Side-chain edits to a minibinder against a FAS1 domain-containing protein

The target was a FAS1 domain-containing protein from Bacteroidota, possibly a single domain of it. Its site spanned helices, strands and loops, mixing aromatic and aliphatic side chains with charged ones.

Target sequence: MTTIIKKTCVYPFFALLFFQVLSSCSKNDYINDGGVHQAKVNMTTYDYLASHPKFDSLVRIIDRANLKELVNSDITFYATTNWGVADYVSAKKQQRIAEVGDENISFDIDDIDPKRLDSLKIYMFKGKVERDKLDLNGAYYNNLFGTIPGVRFQLGLRRTRDYSSYVDYVDYLYYTKVNGTLDSEEPNQNAIPEAERDVRVDVQTSGIITTTGVIHVLHGDHRLFFNKEKMASN

Starting 79-residue minibinder: NKFAEKLEEKFEKVKKKKKLTDKELSSLEFDFEIIYNYAKGKGGNPKEILKLAAEILDPNTNKIFLDLIIEVKEELKKQ

Structure prediction before any mutation:
Amino acid sequence: MTTIIKKTCVYPFFALLFFQVLSSCSKNDYINDGGVHQAKVNMTTYDYLASHPKFDSLVRIIDRANLKELVNSDITFYATTNWGVADYVSAKKQQRIAEVGDENISFDIDDIDPKRLDSLKIYMFKGKVERDKLDLNGAYYNNLFGTIPGVRFQLGLRRTRDYSSYVDYVDYLYYTKVNGTLDSEEPNQNAIPEAERDVRVDVQTSGIITTTGVIHVLHGDHRLFFNKEKMASN
Amino acid sequence: NKFAEKLEEKFEKVKKKKKLTDKELSSLEFDFEIIYNYAKGKGGNPKEILKLAAEILDPNTNKIFLDLIIEVKEELKKQ
Repeated sequence: MTTIIKKTCVYPFFALLFFQVLSSCSKNDYINDGGVHQAKVNMTTYDYLASHPKFDSLVRIIDRANLKELVNSDITFYATTNWGVADYVSAKKQQRIAEVGDENISFDIDDIDPKRLDSLKIYMFKGKVERDKLDLNGAYYNNLFGTIPGVRFQLGLRRTRDYSSYVDYVDYLYYTKVNGTLDSEEPNQNAIPEAERDVRVDVQTSGIITTTGVIHVLHGDHRLFFNKEKMASN
Repeated sequence: NKFAEKLEEKFEKVKKKKKLTDKELSSLEFDFEIIYNYAKGKGGNPKEILKLAAEILDPNTNKIFLDLIIEVKEELKKQ
């Protein structure tokens, strides 16, 4: 029924909007290649992200940063969703309110400092970092942002056997920003100041293979740029 | 194919029945699209679909959806 969705000129505005949202996610973008345990799509990484409303905020940041060409290069992109961008924007708005003392200050994606936008590269890794490159111990990887003093970036797998009646185990991906010594290696983990604690995000959906690279979709609770600033009303 | 049709039927019921936040719904709909298209295009058996889901989906975030896949698999096994 794909021919019915293309164009409607007479439908009510509300029904048309609802129908358009559903149809934007229903393009035949997934390659059906007969036996792989992968989500393959016949699109570039940028076009895939632009085709799904849940990445609208991320795409705006990519565009503002002029990173489209890099996004479509041979990279693995740990992509944040609208929720993580919104959380960051909300935190920065609260900071600005506190600095100025005016609760009516607006702050949105277009107000993010241009110098900060290049930090989106912390989510980009050269090559195809797929499940078969990762293990349960994790390893440290260099992202395309470059070296940050005192910081390392760990990629790895976590395992559960909660579904062992149906599959032997489930290994799911994570990405950890390690501040200083890995928290699990500290002699007293309870004494680590909150600002110095590692920040892990689990990958909600992994291994989307595009024509140009790989996408791993980050959990919606991840705040953009691993930002730790509290949203204090005081 | 029967798996994809049954999966869609049950997924629509879960969306109406469960009290889901917008974030939860967005995540489930995104993952449903991926698995549904795989199930529809492959015509594959439910075990292969569950294995794909276990390989690409975080089981903690997607518990509801993984449980639906298992439920459909078990329901079709009875036929």

In the starting model, binder helix 2 lay against target Trp83 and set Phe30 among target residues including Phe55, Ile208 and Val217. Helix 3 met target His37 and Ser206, the following loop crossed target Tyr172 and Gln204, and helix 4 covered target Tyr163 and Tyr166. All structures and binding effects were computed rather than measured. Each variant was compared with its parent, the best design up to that point.

Changing proline 59 to leucine and threonine 61 to isoleucine severely compromised predicted affinity. In the parent's loop, Pro59 rested against target Thr160, Tyr163, Val170 and Tyr172, and Thr61 hydrogen-bonded to target His219. The variant could not be placed reliably, so its contacts offered no explanation.

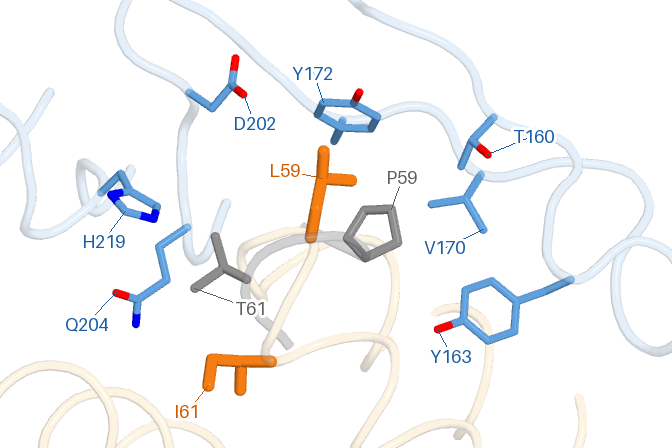
Proline 59 to leucine and threonine 61 to isoleucine, overlaid on the parent's pose near target Tyr163, Tyr172 and His219, with old side chains gray, new ones orange and target residues blue. Only one of the repeated predictions is pictured each time, with dashes for its possible hydrogen bonds; a bond that most other predictions lack is treated as absent in the text.

Editing phenylalanine 30 to glutamine and aspartate 58 to leucine was predicted to make the binder less potent. Gln30 only grazed the largely hydrophobic pocket that Phe30 had filled, and the pose shifted. Leu58 kept the backbone hydrogen bond to target Gln204, leaving the lost ring as the likelier cause.

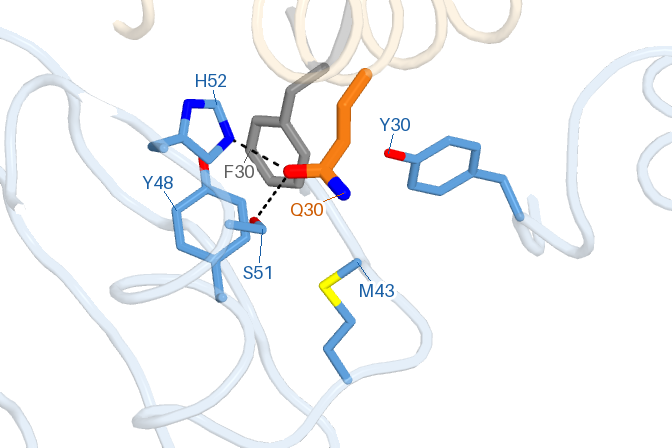
Phenylalanine 30 to glutamine near target Tyr48 and His52, with the parent overlaid on the new pose.

The variant carrying serine 26 to aspartate and serine 27 to alanine outperformed the parent in predicted binding. Ser26 had scarcely reached target Lys54 and Trp83, whereas Asp26 formed a salt bridge with the first and a hydrogen bond with the second. Ala27 traded a hydrogen bond to target Gln204 for simple packing. A carboxylate plausibly suited the neighboring amine and indole, although neither edit was tested alone. Both were carried forward.

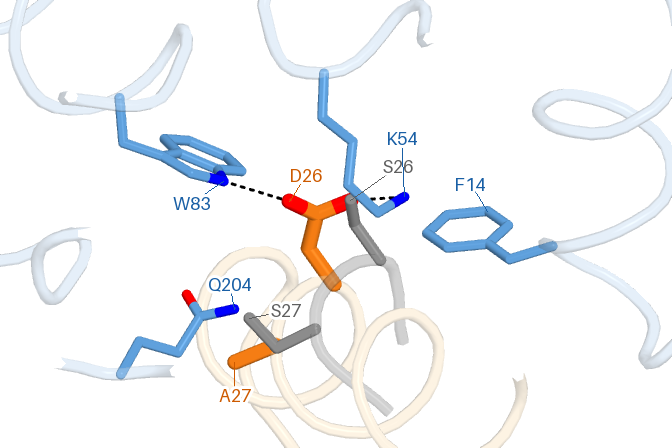
Serine 26 to aspartate and serine 27 to alanine, with target Lys54, Trp83 and Gln204.

The computed effect of isoleucine 56 to serine with asparagine 60 to serine was a reduction in binding. Ser56 kept the backbone hydrogen bond to target Ser206 and added one to the backbone of target His37, but the pose moved. Neither residue at position 60 held a steady contact. The hydrophobic bulk of Ile56 may have helped seat helix 3.

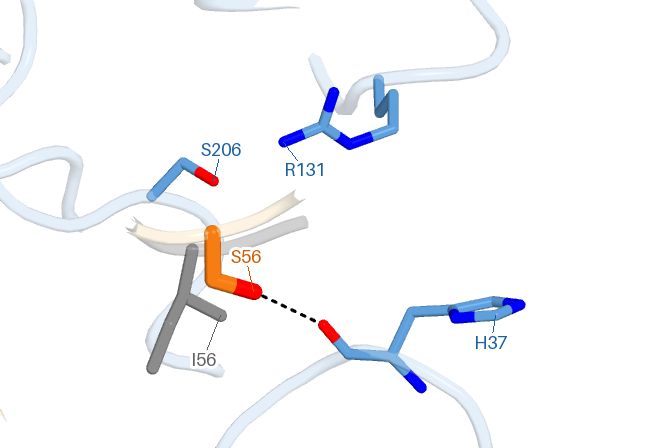
Isoleucine 56 to serine, with target His37, Arg131 and Ser206.

Introduced together, aspartate 22 to glutamate and isoleucine 34 to aspartate gave a much lower predicted affinity. Position 22 stayed against target Trp83. Ile34 had lightly touched target Ala39, Thr205 and Ile208, a mostly nonpolar patch where a carboxylate was probably costly. The binder shifted, and its Lys51 and Glu55 lost their packing against target His37.

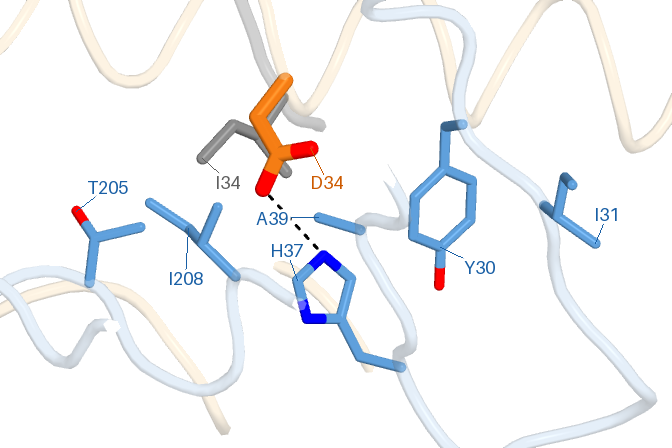
Isoleucine 34 to aspartate, with target Ala39, Thr205 and Ile208.

Changing glutamate 33 to phenylalanine and isoleucine 34 to leucine rendered the binder far less potent in the model. Position 33 moved from target Phe18 and Phe19 to target His52 as the pose changed, while Leu34, like Ile34, made only glancing contacts. These differences did not readily explain so large a loss.

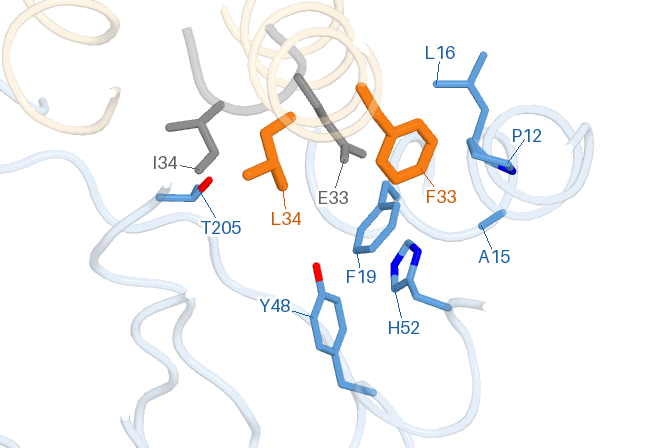
Glutamate 33 to phenylalanine and isoleucine 34 to leucine, with target Phe19, Tyr48, His52 and Thr205.

With aspartate 26 to serine and asparagine 62 to glutamine, the variant underperformed the parent in predicted binding. Ser26 still hydrogen-bonded to target Trp83 but lost the salt bridge to target Lys54. In the shifted pose, Gln62 gained contacts with target Val170 and Tyr172. A decline despite those gains again suggested that the charge at position 26 mattered.

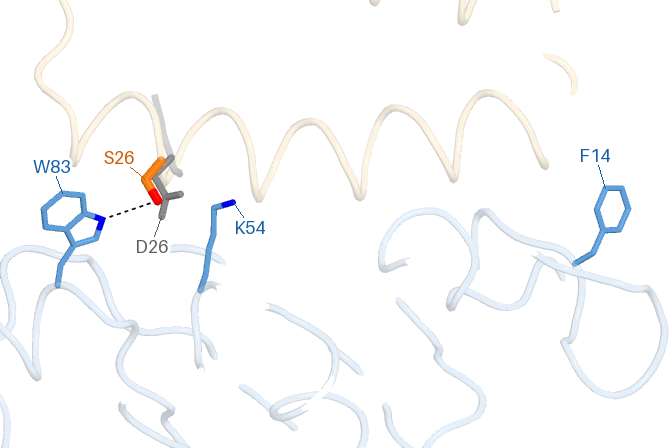
Aspartate 26 to serine, with target Lys54 and Trp83.

The predicted effect of asparagine 37 to glutamate with asparagine 60 to arginine was neutral. Position 37 remained marginal to the interface. The pose changed, and Arg60 formed a hydrogen bond to target His219 and a salt bridge to target Asp221. These contacts brought no net benefit, and the parent was retained.

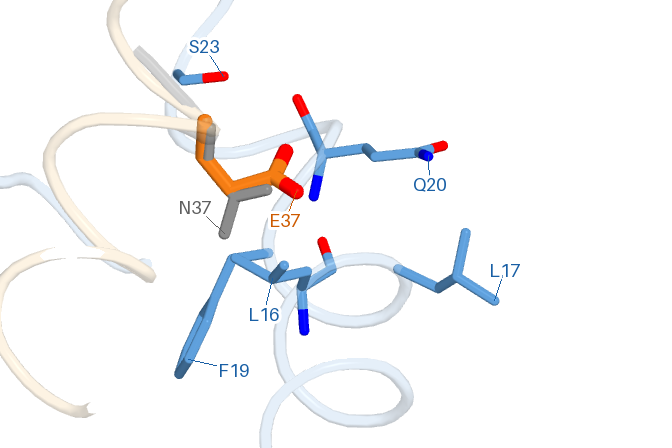
Asparagine 37 to glutamate near target Leu17 and Phe19, with the parent overlaid on the new pose.

Introducing proline 59 to glutamate and asparagine 60 to arginine improved predicted affinity. In an adjusted pose, Glu59 stayed against target Tyr172 and added a salt bridge to target Arg158. Arg60 paired with both Asp202 and Asp221 of the target and hydrogen-bonded to its His219. The loop now complemented the charges facing it, although the earlier neutral result suggested that any benefit of Arg60 depended on context. This variant became the parent.

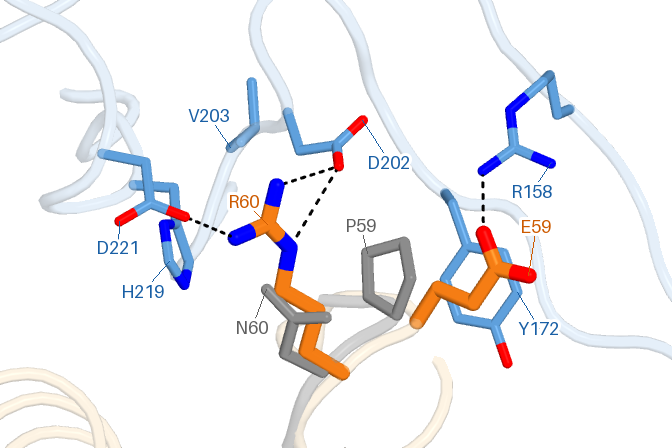
Proline 59 to glutamate and asparagine 60 to arginine, with target Arg158, Tyr172, Asp202, His219 and Asp221.

Editing glutamate 29 to glutamine and aspartate 31 to leucine was predicted to leave the binder far less potent. Glu29 had only brushed target Lys54, while Asp31 had made a hydrogen bond to target Thr205 that a leucine side chain cannot form. Losing that bond may have contributed, but the variant yielded no dependable pose to inspect.

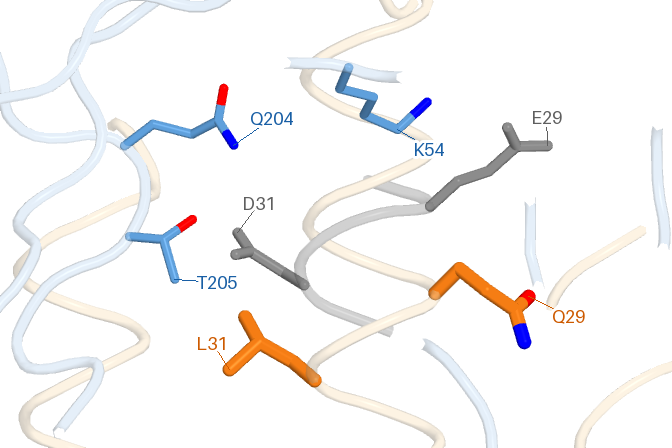
Glutamate 29 to glutamine and aspartate 31 to leucine, overlaid on the parent's pose near target Lys54, Gln204 and Thr205.

The variant bearing phenylalanine 30 to glutamine and asparagine 37 to tyrosine fell far short of the parent in modelled binding. Gln30 still touched target Lys54 and Thr205 but lost target His52, Phe55, Ile208 and Val217. Tyr37 gained packing and hydrogen bonds along target Tyr30 to Asn32. Both Gln30 variants had thus fared poorly, suggesting that a polar amide could not replace the ring in this pocket.

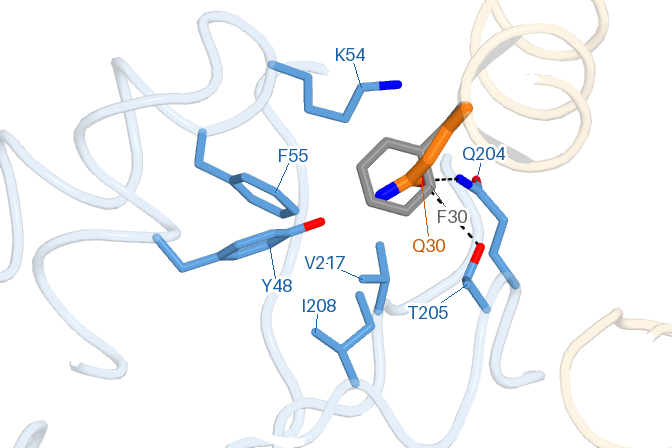
Phenylalanine 30 to glutamine, with target Lys54, Phe55, Thr205, Ile208 and Val217.

The effect of glutamate 33 to leucine with leucine 57 to histidine was a reduction in predicted binding. Leu33 gave up the glutamate's hydrogen bond to target His52 and most of its contact with target Tyr30. His57, like Leu57, only skimmed target Tyr172 and Gln204. The contacts did not settle which edit was responsible.

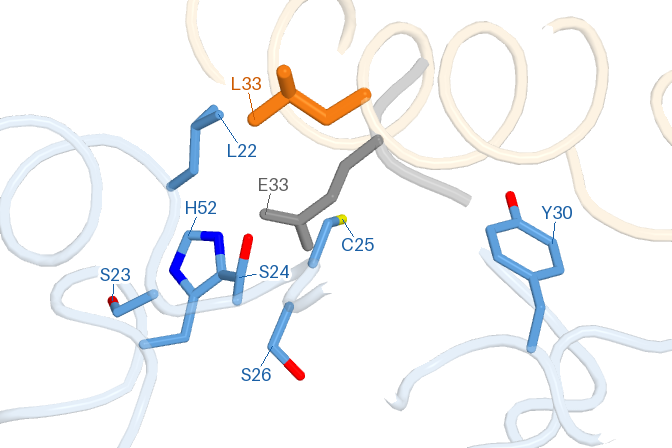
Glutamate 33 to leucine, with target Tyr30 and His52.

Together, glutamate 33 to serine and asparagine 62 to isoleucine gave a higher predicted affinity. Ser33 made no lasting target contact, so the bond to target His52 appeared dispensable. Ile62 replaced a hydrogen bond to target Tyr172 with nonpolar packing across target Tyr163, Val170 and Tyr172. A branched hydrocarbon probably fitted this patch better than an amide, though the smaller residue at 33 may also have helped. Both edits were kept.

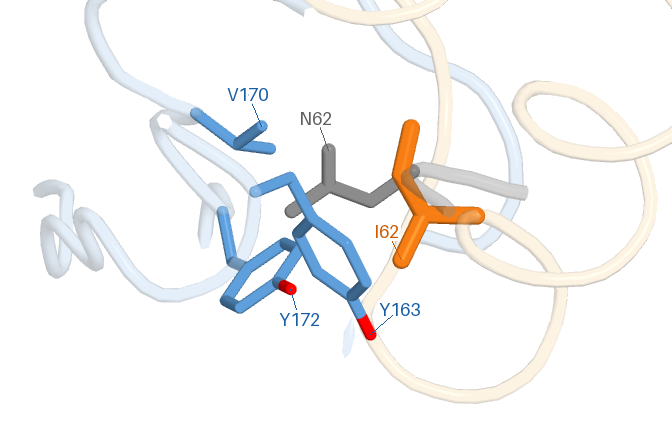
Asparagine 62 to isoleucine, with target Tyr163, Val170 and Tyr172.

Changing tyrosine 36 to tryptophan and lysine 63 to tyrosine left the binder about equally potent in the model. Trp36 reached target Lys27 and Tyr63 preserved the contact with target Tyr163, while binder Ile56 lost its packing against target Thr205. The larger aromatics offered no evident advantage and were not retained.

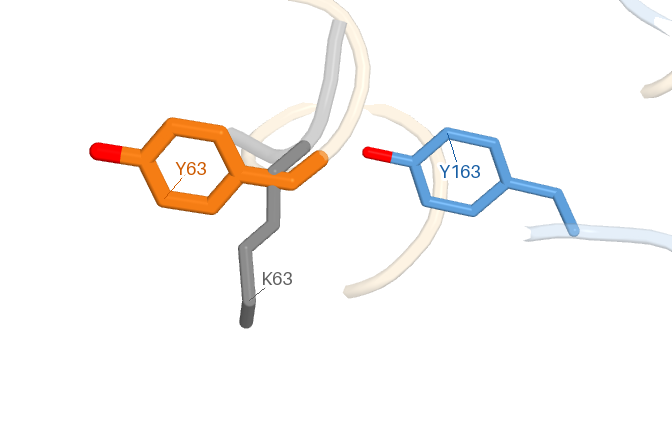
Lysine 63 to tyrosine, with target Tyr163.

The variant carrying leucine 52 to phenylalanine and glutamate 59 to lysine roughly matched the parent in predicted binding. Phe52 extended its contact from target Gln38 to the flanking His37 and Ala39. Lys59 stayed against target Tyr172 but lost the salt bridge to target Arg158. Either that bridge contributed little or the added packing offset its loss. The parent was unchanged.

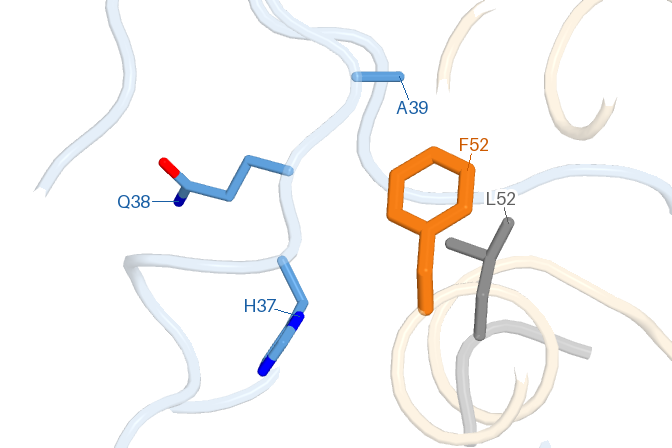
Leucine 52 to phenylalanine, with target His37, Gln38 and Ala39.

The computed effect of leucine 52 to phenylalanine with leucine 57 to valine was neutral. Phe52 again reached target His37, and position 57 remained peripheral. New contacts appeared elsewhere, but binder Glu48 and Lys51 lost hold of target His37, and binder Glu55 lost its salt bridge to target Arg131. Gains and losses may have cancelled, and neither edit was kept.

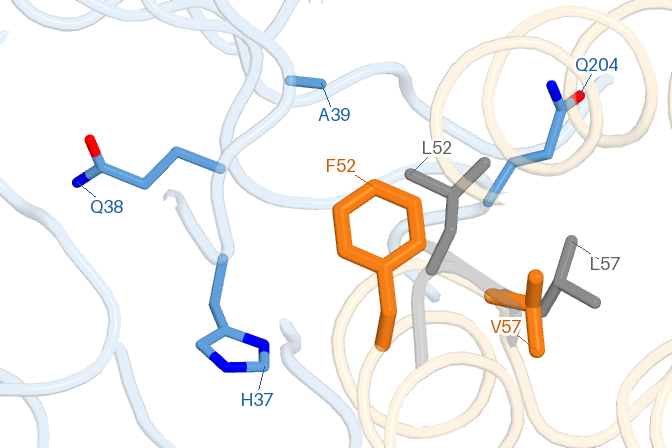
Leucine 52 to phenylalanine and leucine 57 to valine, with target His37, Gln38 and Gln204.

Introducing lysine 23 to isoleucine and asparagine 37 to aspartate essentially conserved predicted affinity. Ile23 lay against target Trp83 and Gly220 as the lysine had, without its salt bridge to target Asp221. Position 37 had no steady contact before or after. Packing may therefore have sufficed at position 23, and the parent stayed in place.

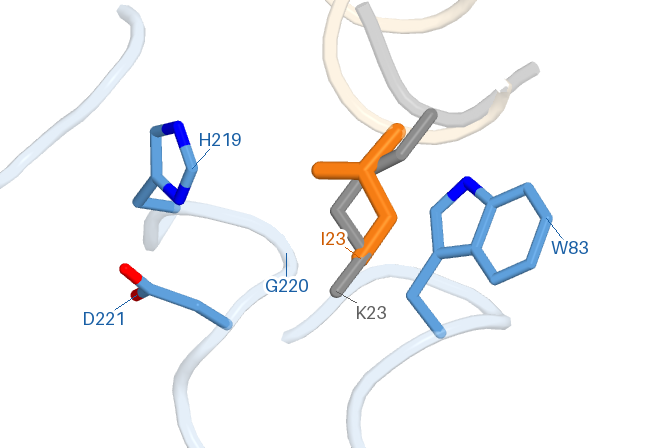
Lysine 23 to isoleucine, with target Trp83, Gly220 and Asp221.

The best design overall combined serine 26 to aspartate, serine 27 to alanine, glutamate 33 to serine, proline 59 to glutamate, asparagine 60 to arginine and asparagine 62 to isoleucine. It was predicted to bind far better than the starting design, and its interface was modelled with confidence.

Final sequence: NKFAEKLEEKFEKVKKKKKLTDKELDALEFDFSIIYNYAKGKGGNPKEILKLAAEILDERTIKIFLDLIIEVKEELKKQ

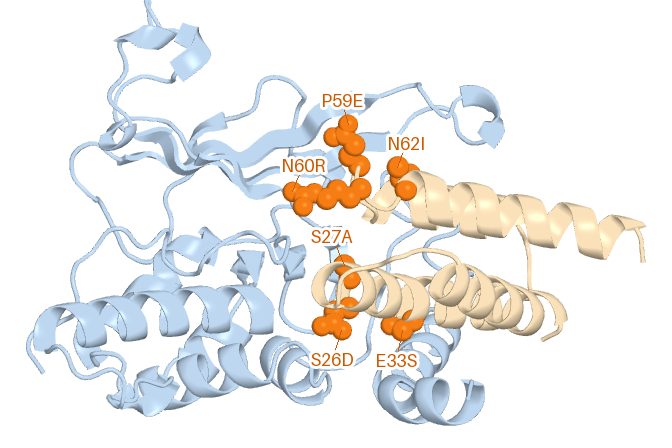
The final complex, with the target pale blue, the binder pale orange and side chains that differ from the start as orange spheres.

Because edits came in pairs, preferences at single positions remained inferences. On binder helix 2, the predictions favored phenylalanine at 30 for the pocket around target Phe55, Ile208 and Val217. They also favored aspartate at 26 facing target Lys54 and Trp83, accompanied by alanine at 27, and retention of Asp31 opposite target Thr205. Further along, they favored isoleucine at 56, a nonpolar residue at 62 against target Tyr163, Val170 and Tyr172, and a loop carrying Glu59 with Arg60, the arginine facing target Asp202 and Asp221.

The charges at binder positions 23 and 59 appeared replaceable, and extra aromatic bulk at 36, 52 or 63 brought no net predicted gain. The predictions argued against polar replacements at 30, 34 and 56, against large hydrophobic residues at 31 and 33, and against pairing leucine at 59 with isoleucine at 61.